# A nanobody against the strand face of a PaaI thioesterase

The site on this alphaproteobacterial PaaI family thioesterase poses a problem of mixed chemistry. Its strands and adjoining loops set long basic side chains and carboxylates among aromatic rings and leucines. A binder has to cover the nonpolar surface without leaving the neighbouring charges short of partners.

Target sequence: MITNSDHDFVMQLTELENKNPFELHFGYQLKCWQEDYVRIDVPLKDFHMNMYERPHGGVYTSLLDSVMGLCGFTSSSFEGMRGGLTLSCTINFLAAPQDEILIGEGFRTGGGHTIYFARGTVKDGLGNLLATGTGTFKHRR

Starting nanobody: QVQLQESGGGLVQAGGSLRLSCAASGSLSSSSVWGWYRQAPGKQREFVAISEDPGTTYAGSVKGRFTISRDNAKNTVYLQMNSLEPEDTAVYYCNVEHGNSVYWGQGTQVTVSA

Co-folded model of the target and the binder:
């Protein structure tokens, strides 16, 4: 039997995508959502690009906001899973991708019952670091 | 400028243990973030474990079986892998995030036979 932490998170991915209209519209694919860690992949399409055929800075920003905003979840049940409310995000833009996918990862770095802190990265499929983020989030409840 | 070398991989029977090491050349701060990822044949690379200054995070599939630790004085991160299963078979990569850069090792093969 697969453990509840792994299998149950994977089984909820499609339902979460349907509940996030912005992320659904831009083709964000939630690959893992567990306590303190989130992964979202973005297969790049023309509508992600700026006029120089590079991903728009807003794509990196929104991807980092999403992975950091989801990684502070503390509910023990999948029906209680909630994202955090963004209070602040700081983003460093470092490089363009060398392939056609963005991989966003978010990690909870601290906090308490009301506010949590998170760190995030965006890499391409080859492992190159493209952007980093830090942020402060309010737990939803 | 930072070069990483993994070691400690090999062939082990299911239920066995391995300890991976990843040593960095060059200067790193204590605020560096060390990680382990793995990639099985035909699969995407996946998160295994990460070590930050005050804490650690594990993928759910390895929680309770794997332990990440680090020795800042030796610029080395470790992954203790217990209760290995055939599904743990993969190339294991370490990385370190330092400043605005990420550095990857070349990987070490772990093969778990039934």
């Amino acid at each position: 039997m697969i453990t509840n932490s792994d299998h149950d998170f994977v089984m909820q991915l499609t339902e979460l995508e349907n509940k996030n209209p912005f992320e659904l519209h831009f083709g964000y694919q939630l690959k893992c959502w567990q306590e303190d860690y989130v992964r979202i992949d973005v297969p790049l399409k023309d509508f992600h690009m700026n006029m120089y055929e590079r991903p728009h800075g807003g794509v990196y920003t929104s991807l980092l906001d999403s992975v950091m905003g989801l990684c502070g979840f503390t509910s023990s049940s999948f029906e209680g899973m909630r994202g955090g409310l963004t209070l602040s995000c700081t983003i460093n833009f470092l490089a363009a991708p060398q392939d056609e996918i963005l991989i966003g990862e978010g990690f909870r770095t601290g906090g308490g019952h009301t506010i949590y802190f998170a760190r995030g990265t965006v890499k391409d499929g080859l492992g190159n670091l493209l952007a980093t983020g830090t942020g402060t989030f309010k737990h939803r409840r | 400028q930072v070069q990483l070398q993994e070691s400690g991989g090999g062939l082990v029977q299911a239920g066995g243990s391995l300890r991976l090491s990843c040593a960095a050349s060059g200067s790193l701060s204590s605020s560096s973030v060390w990680g382990w990822y793995r990639q099985a044949p035909g699969k995407q690379r996946e998160f295994v474990a990460i070590s930050e200054d005050p804490g650690t995070t594990y993928a759910g599939s390895v929680k309770g079986r794997f332990t990440i630790s680090r020795d800042n004085a030796k610029n080395t991160v470790y992954l203790q892998m217990n209760s290995l299963e055939p599904e743990d078979t993969a190339v294991y990569y370490c990385n370190v995030e330092h400043g605005n850069s990420v550095y990857w090792g070349q990987g070490t093969q772990v093969t778990v036979s039934a």

Residues are numbered sequentially along each chain, not by an antibody scheme. All structures and binding changes here come from computational prediction, not from experiment.

The starting nanobody uses its framework as well as its CDR loops. Its Phe47 and Ile50 lie against the target's Phe107, while its Glu52 and Glu97 form salt bridges to the target's Arg119. Each candidate is built on and compared with the template, the best design up to that point.

## CDR3 and the Phe107 patch

The first candidate changes the binder's asparagine 95 to lysine and valine 102 to alanine, and is predicted to impair binding. In the template, Asn95 grazes the target's Lys123 and Val102 rests on its Leu129. The candidate has no reliable pose, so its own contacts are unknown. A new positive charge beside Lys123 is a plausible liability, but the pair does not isolate it.

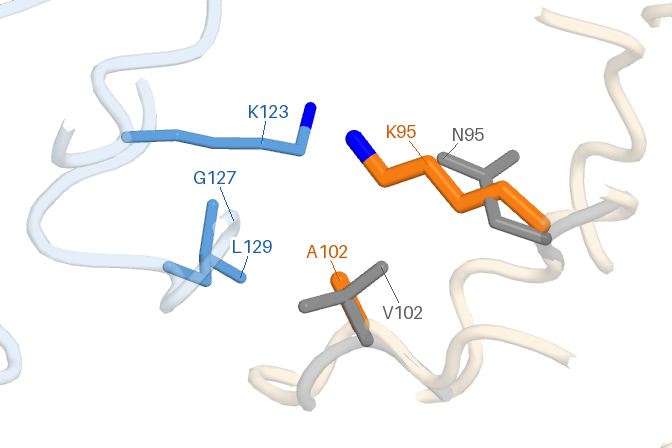
Asparagine 95 to lysine and valine 102 to alanine, overlaid on the template pose near target Lys123 and Leu129, with old side chains gray, new ones orange and target residues blue. Each close-up shows one of several predicted models, with close polar atoms joined by dashes; the text counts only contacts that most of the models share.

Mutating isoleucine 50 to proline in CDR2 is predicted to destabilize the complex. Ile50 lies against the target's Phe107, and the proline variant cannot be placed with confidence. Proline lacks an amide hydrogen and restricts the backbone, so it may distort the strand that presents this position.

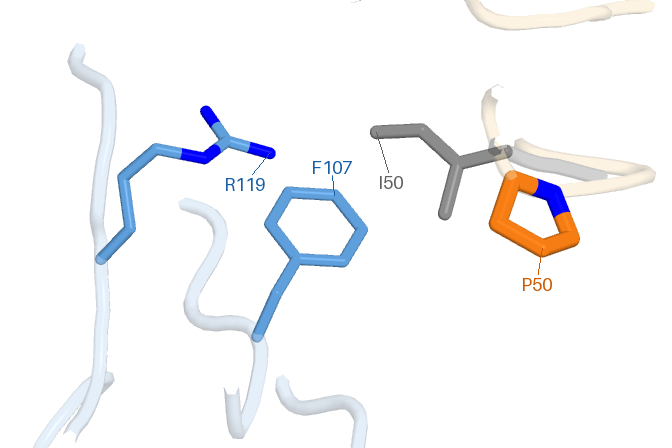
Isoleucine 50 to proline, overlaid on the template pose by target Phe107 and Arg119.

Tyrosine 58 to arginine, together with glutamate 97 to glutamine, is predicted to impair binding. The template's Tyr58 makes a backbone hydrogen bond to the target's Gln34, and its Glu97 bridges the target's Arg119 and Lys123. Glutamine keeps the shape of glutamate without the charge, which may matter, although Arg58 could also account for the uncertain pose.

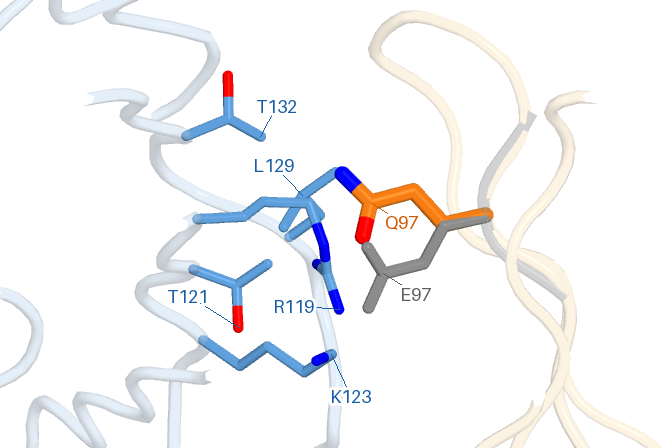
Glutamate 97 to glutamine, overlaid on the template pose near target Arg119 and Lys123.

With threonine 57 to isoleucine, binding is predicted to improve. Thr57 in CDR2 touches the target's Asp36, and Ile57 keeps that contact while also reaching Phe107. Trading a hydroxyl for an ethyl group preserves the β-branch and probably adds useful nonpolar cover to the ring. This candidate becomes the template.

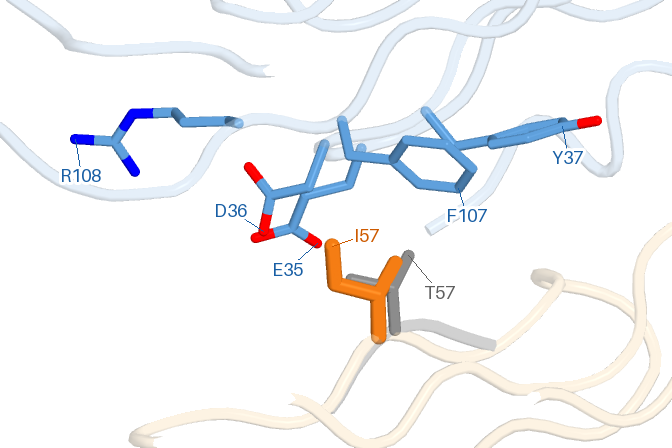
Threonine 57 to isoleucine beside target Asp36 and Phe107.

## The salt bridges and the flanking loops

Combining glutamate 52 to alanine with valine 102 to serine is predicted to destabilize the complex severely. Alanine cannot replace the salt bridge from Glu52 to the target's Arg119, and serine offers less nonpolar surface to its Leu129. No dependable pose emerges, and either mutation could be responsible.

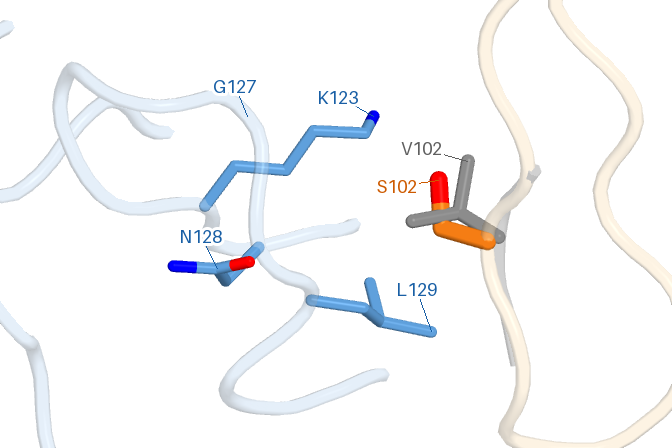
Valine 102 to serine, overlaid on the template pose near target Lys123 and Leu129.

Asparagine 100 to valine, in CDR3, is predicted to impair binding greatly. Asn100 sits against the target's Leu94, an apparently suitable neighbour for valine, yet the variant has no well-defined placement. That contact does not explain the loss. Asparagine may support a loop conformation that a β-branched residue adopts poorly.

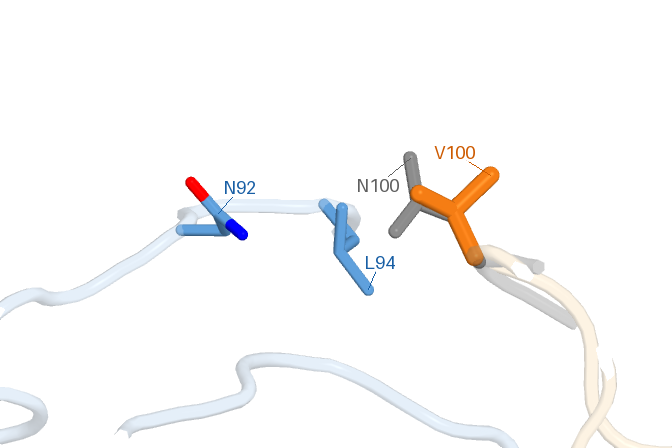
Asparagine 100 to valine near target Asn92 and Leu94.

Changing tyrosine 58 to aspartate is also predicted to impair binding sharply. The backbone hydrogen bond to the target's Gln34 is present before and after, so the contacts leave this result unexplained. Perhaps the ring helps organize the nanobody's own CDR2.

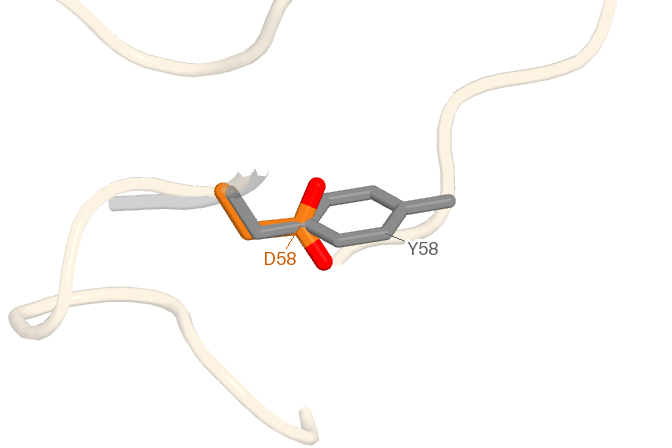
Tyrosine 58 to aspartate, with no target residue close enough to draw.

Shortening glutamate 97 to aspartate is predicted to destabilize the complex greatly. The charge stays, but a pose that bridged the target's Arg119 and Lys123 gives way to an uncertain one. Since this mutation stands alone, it suggests that the carboxylate needs the full reach of glutamate.

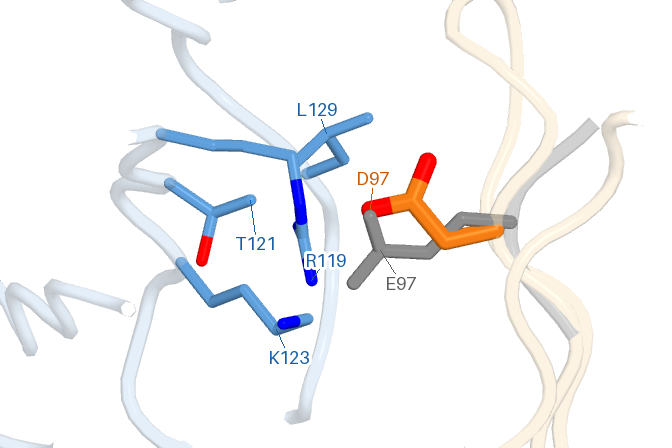
Glutamate 97 to aspartate, overlaid on the template pose near target Arg119 and Lys123.

Alanine 59 to glycine, paired with glutamate 97 to threonine, is predicted to impair binding heavily. Ala59 only brushes the target's Gln34, whereas threonine gives up both the length and the charge that serve Arg119 and Lys123. Position 97 is the likelier cause, but glycine could loosen CDR2, and there is no trustworthy pose to consult.

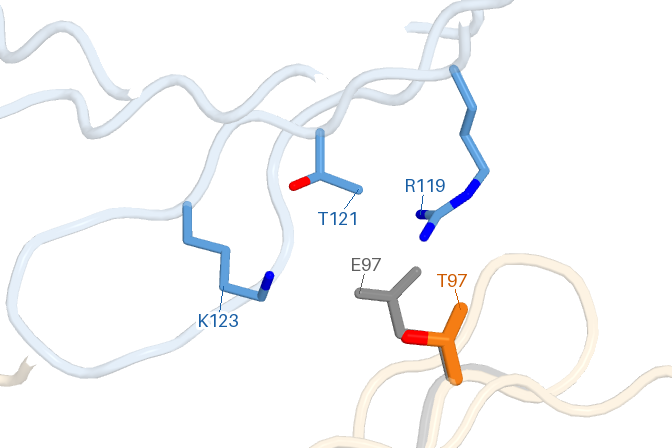
Glutamate 97 to threonine, overlaid on the template pose near target Arg119 and Lys123.

For isoleucine 50 to methionine with glutamate 97 to leucine, the prediction is a much less stable complex. Methionine is a more flexible partner for the target's Phe107, and leucine offers hydrocarbon to basic groups that previously had a counterion. The binder's position becomes uncertain, and the two effects cannot be separated.

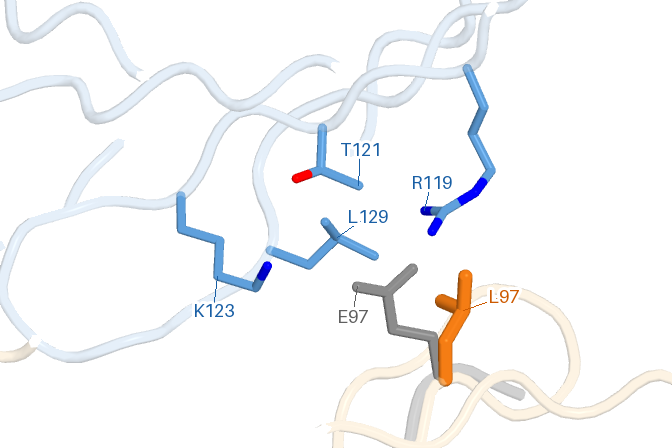
Glutamate 97 to leucine, overlaid on the template pose near target Arg119 and Lys123.

Glutamate 52 to arginine with valine 102 to threonine is predicted to destabilize the complex markedly. A cation replaces the salt bridge partner of the target's Arg119, and a hydroxyl enters the contact with its Leu129. Repulsion is a reasonable guess, though no firm pose or single mutation confirms it.

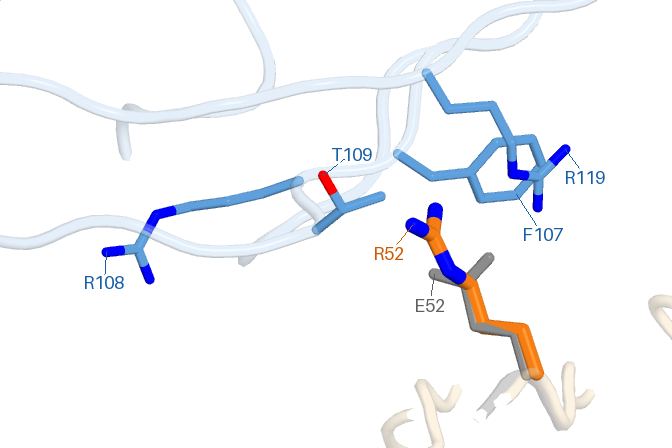
Glutamate 52 to arginine, overlaid on the template pose near target Phe107 and Arg119.

Introducing two rings, isoleucine 50 to phenylalanine and glutamate 97 to tyrosine, is predicted to impair binding severely. Phe50 might crowd the target's Phe107, while Tyr97 cannot form the salt bridges to Arg119 and Lys123. Again the nanobody finds no convincing placement.

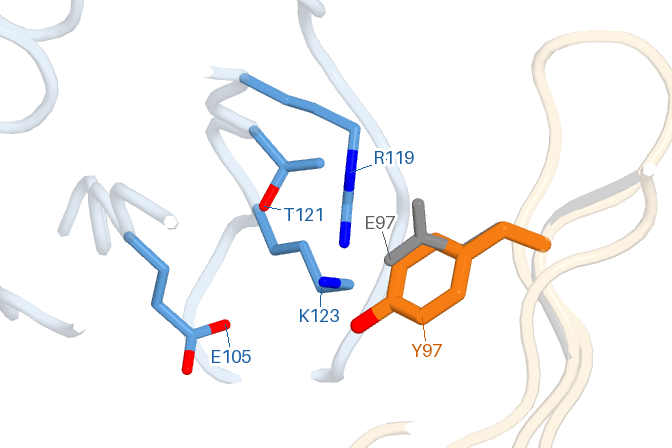
Glutamate 97 to tyrosine, overlaid on the template pose near target Arg119 and Lys123.

## CDR2 beside the target's Asp36

The isomeric swap of isoleucine 57 to leucine is predicted to destabilize the complex. Leu57 retains the contacts with the target's Asp36 and Phe107 and adds the target's Tyr37, so touching more residues is no guarantee of a better fit. The contacts alone do not explain this, but isoleucine's β-branch may suit the local backbone better.

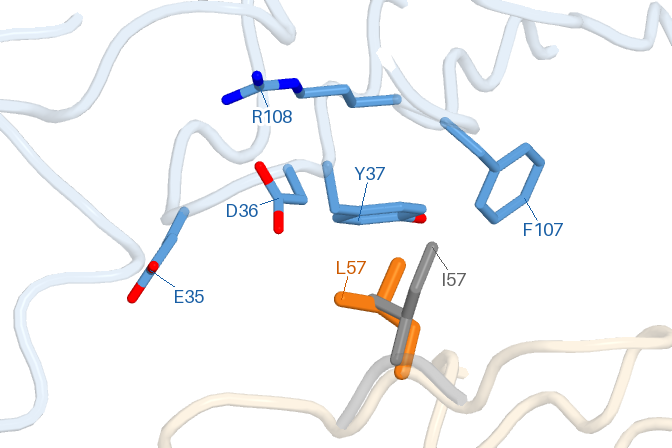
Isoleucine 57 to leucine beside target Asp36, Tyr37 and Phe107.

When isoleucine 57 to arginine accompanies tyrosine 58 to phenylalanine, binding is predicted to suffer greatly. Arginine could in principle pair with the target's Asp36, but it replaces a compact nonpolar contact with Phe107. Phe58 loses a hydroxyl that the backbone bond to Gln34 does not use. With the pose unresolved, neither mutation can be singled out.

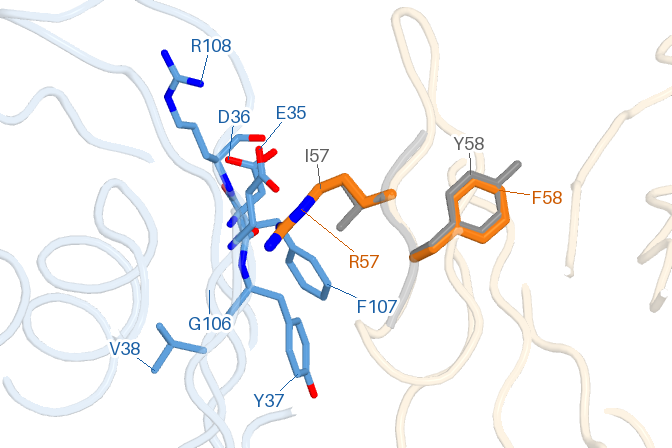
Isoleucine 57 to arginine and tyrosine 58 to phenylalanine, overlaid on the template pose near target Asp36 and Phe107.

## The Leu129 edge and the surroundings of Arg119

Aspartate 53 to glycine with valine 102 to alanine is predicted to stabilize the complex. Position 53 in CDR2 has no persistent target contact in either form. Ala102 trades valine's packing on the target's Leu129 for glancing contacts with Lys123, Gly127 and Leu129, while the binder's Glu52 now also packs against Arg119. Glycine may let CDR2 settle closer, although neither mutation is tested alone. Ala102 is evidently tolerated here, which casts more suspicion on Lys95 in the first candidate. Both mutations enter the template.

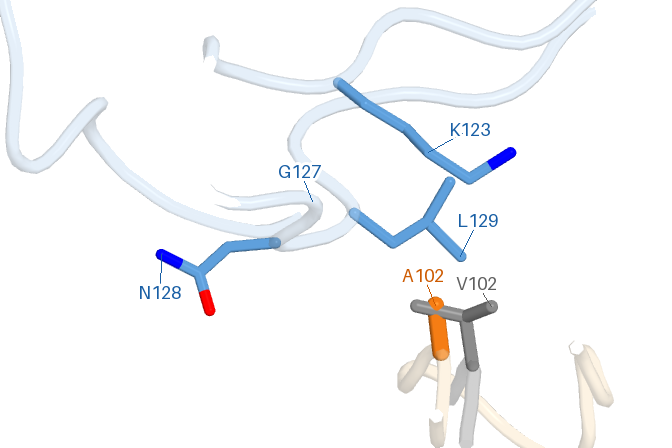
Valine 102 to alanine near target Lys123, Gly127 and Leu129.

Isoleucine 57 to glycine with serine 101 to aspartate is predicted to impair binding greatly. Glycine removes the side chain that meets the target's Asp36 and Phe107, and aspartate puts a charge where Ser101 skims its Leu129. Either could explain the lack of a credible pose.

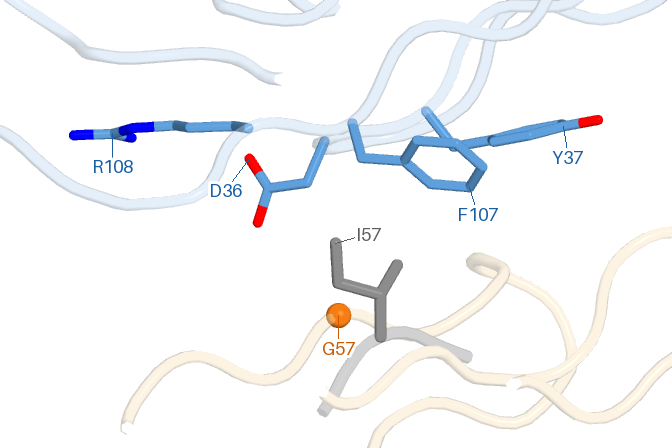
Isoleucine 57 to glycine near target Asp36 and Phe107.

Valine 33 to threonine with serine 101 to arginine leaves predicted binding essentially unchanged. In CDR1, Thr33 touches the target's Arg119 more lightly than valine does, and Arg101, like serine, only grazes Leu129. Both positions seem to have some latitude, unless the effects cancel. The template stays as it is.

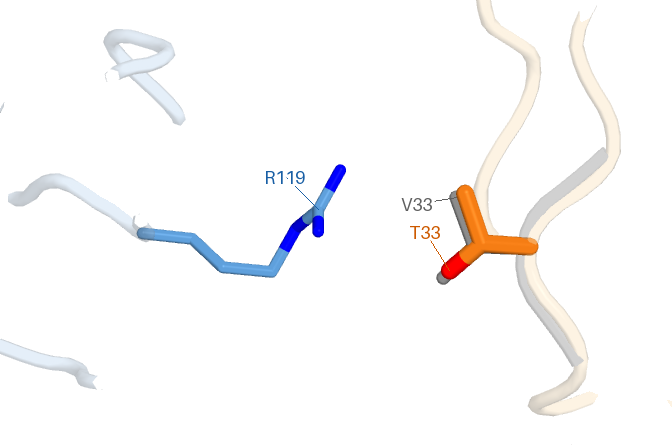
Valine 33 to threonine beside target Arg119.

Together, isoleucine 50 to serine and glutamate 52 to glutamine are predicted to improve binding. Ser50 still contacts the target's Phe107 and gains a hydrogen bond to Arg119. At position 52, the salt bridge and packing against Arg119 give way to a hydrogen bond from glutamine. Neutral partners may satisfy the guanidinium at a lower desolvation cost while the binder's Glu97 supplies the countercharge. The gain belongs to the pair, and both are kept.

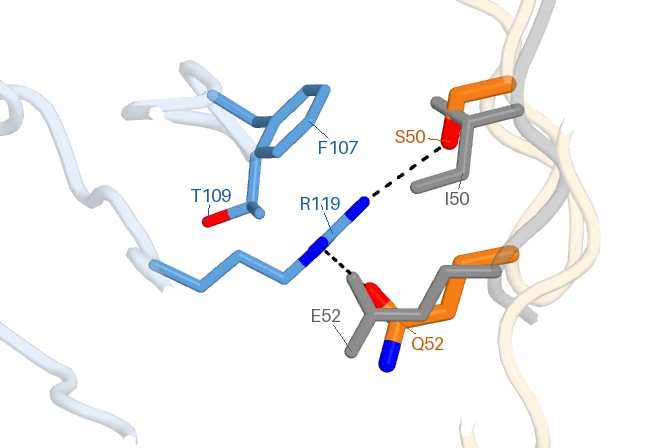
Isoleucine 50 to serine and glutamate 52 to glutamine near target Phe107 and Arg119.

## What this target wants

That last candidate is the best overall. It carries Ser50, Gln52, Gly53, Ile57 and Ala102, has a confidently modelled interface, and is predicted to bind far better than the starting nanobody.

Final nanobody: QVQLQESGGGLVQAGGSLRLSCAASGSLSSSSVWGWYRQAPGKQREFVASSQGPGTIYAGSVKGRFTISRDNAKNTVYLQMNSLEPEDTAVYYCNVEHGNSAYWGQGTQVTVSA

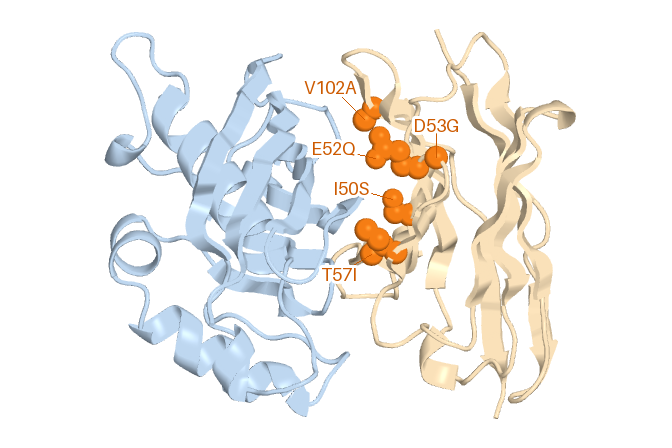
The final complex, with the target pale blue, the binder pale orange and side chains that differ from the start as orange spheres.

The predictions favor a glutamate at binder position 97, long enough to bridge the target's Arg119 and Lys123, with neutral hydrogen-bonding partners for Arg119 at 50 and 52. Over the target's Phe107 they favor isoleucine at 57, alongside the binder's Phe47. They also favor keeping Tyr58 and Asn100, and accept the small Gly53 and Ala102 as a pair.

The framework supplies further contacts that no mutation tests. The binder's Tyr37 bonds to the target's Glu105, Arg45 and Gly60 make backbone bonds to Arg39 and Gln34 respectively, and Trp104 lies on Lys123 and Gly127.

On the evidence of single mutations, the predictions argue against proline at 50, leucine at 57, aspartate at 58 or 97, and valine at 100. More tentatively, since these appear only in pairs, they discourage neutral residues at 97 and new positive charges facing the target's Arg119 or Lys123.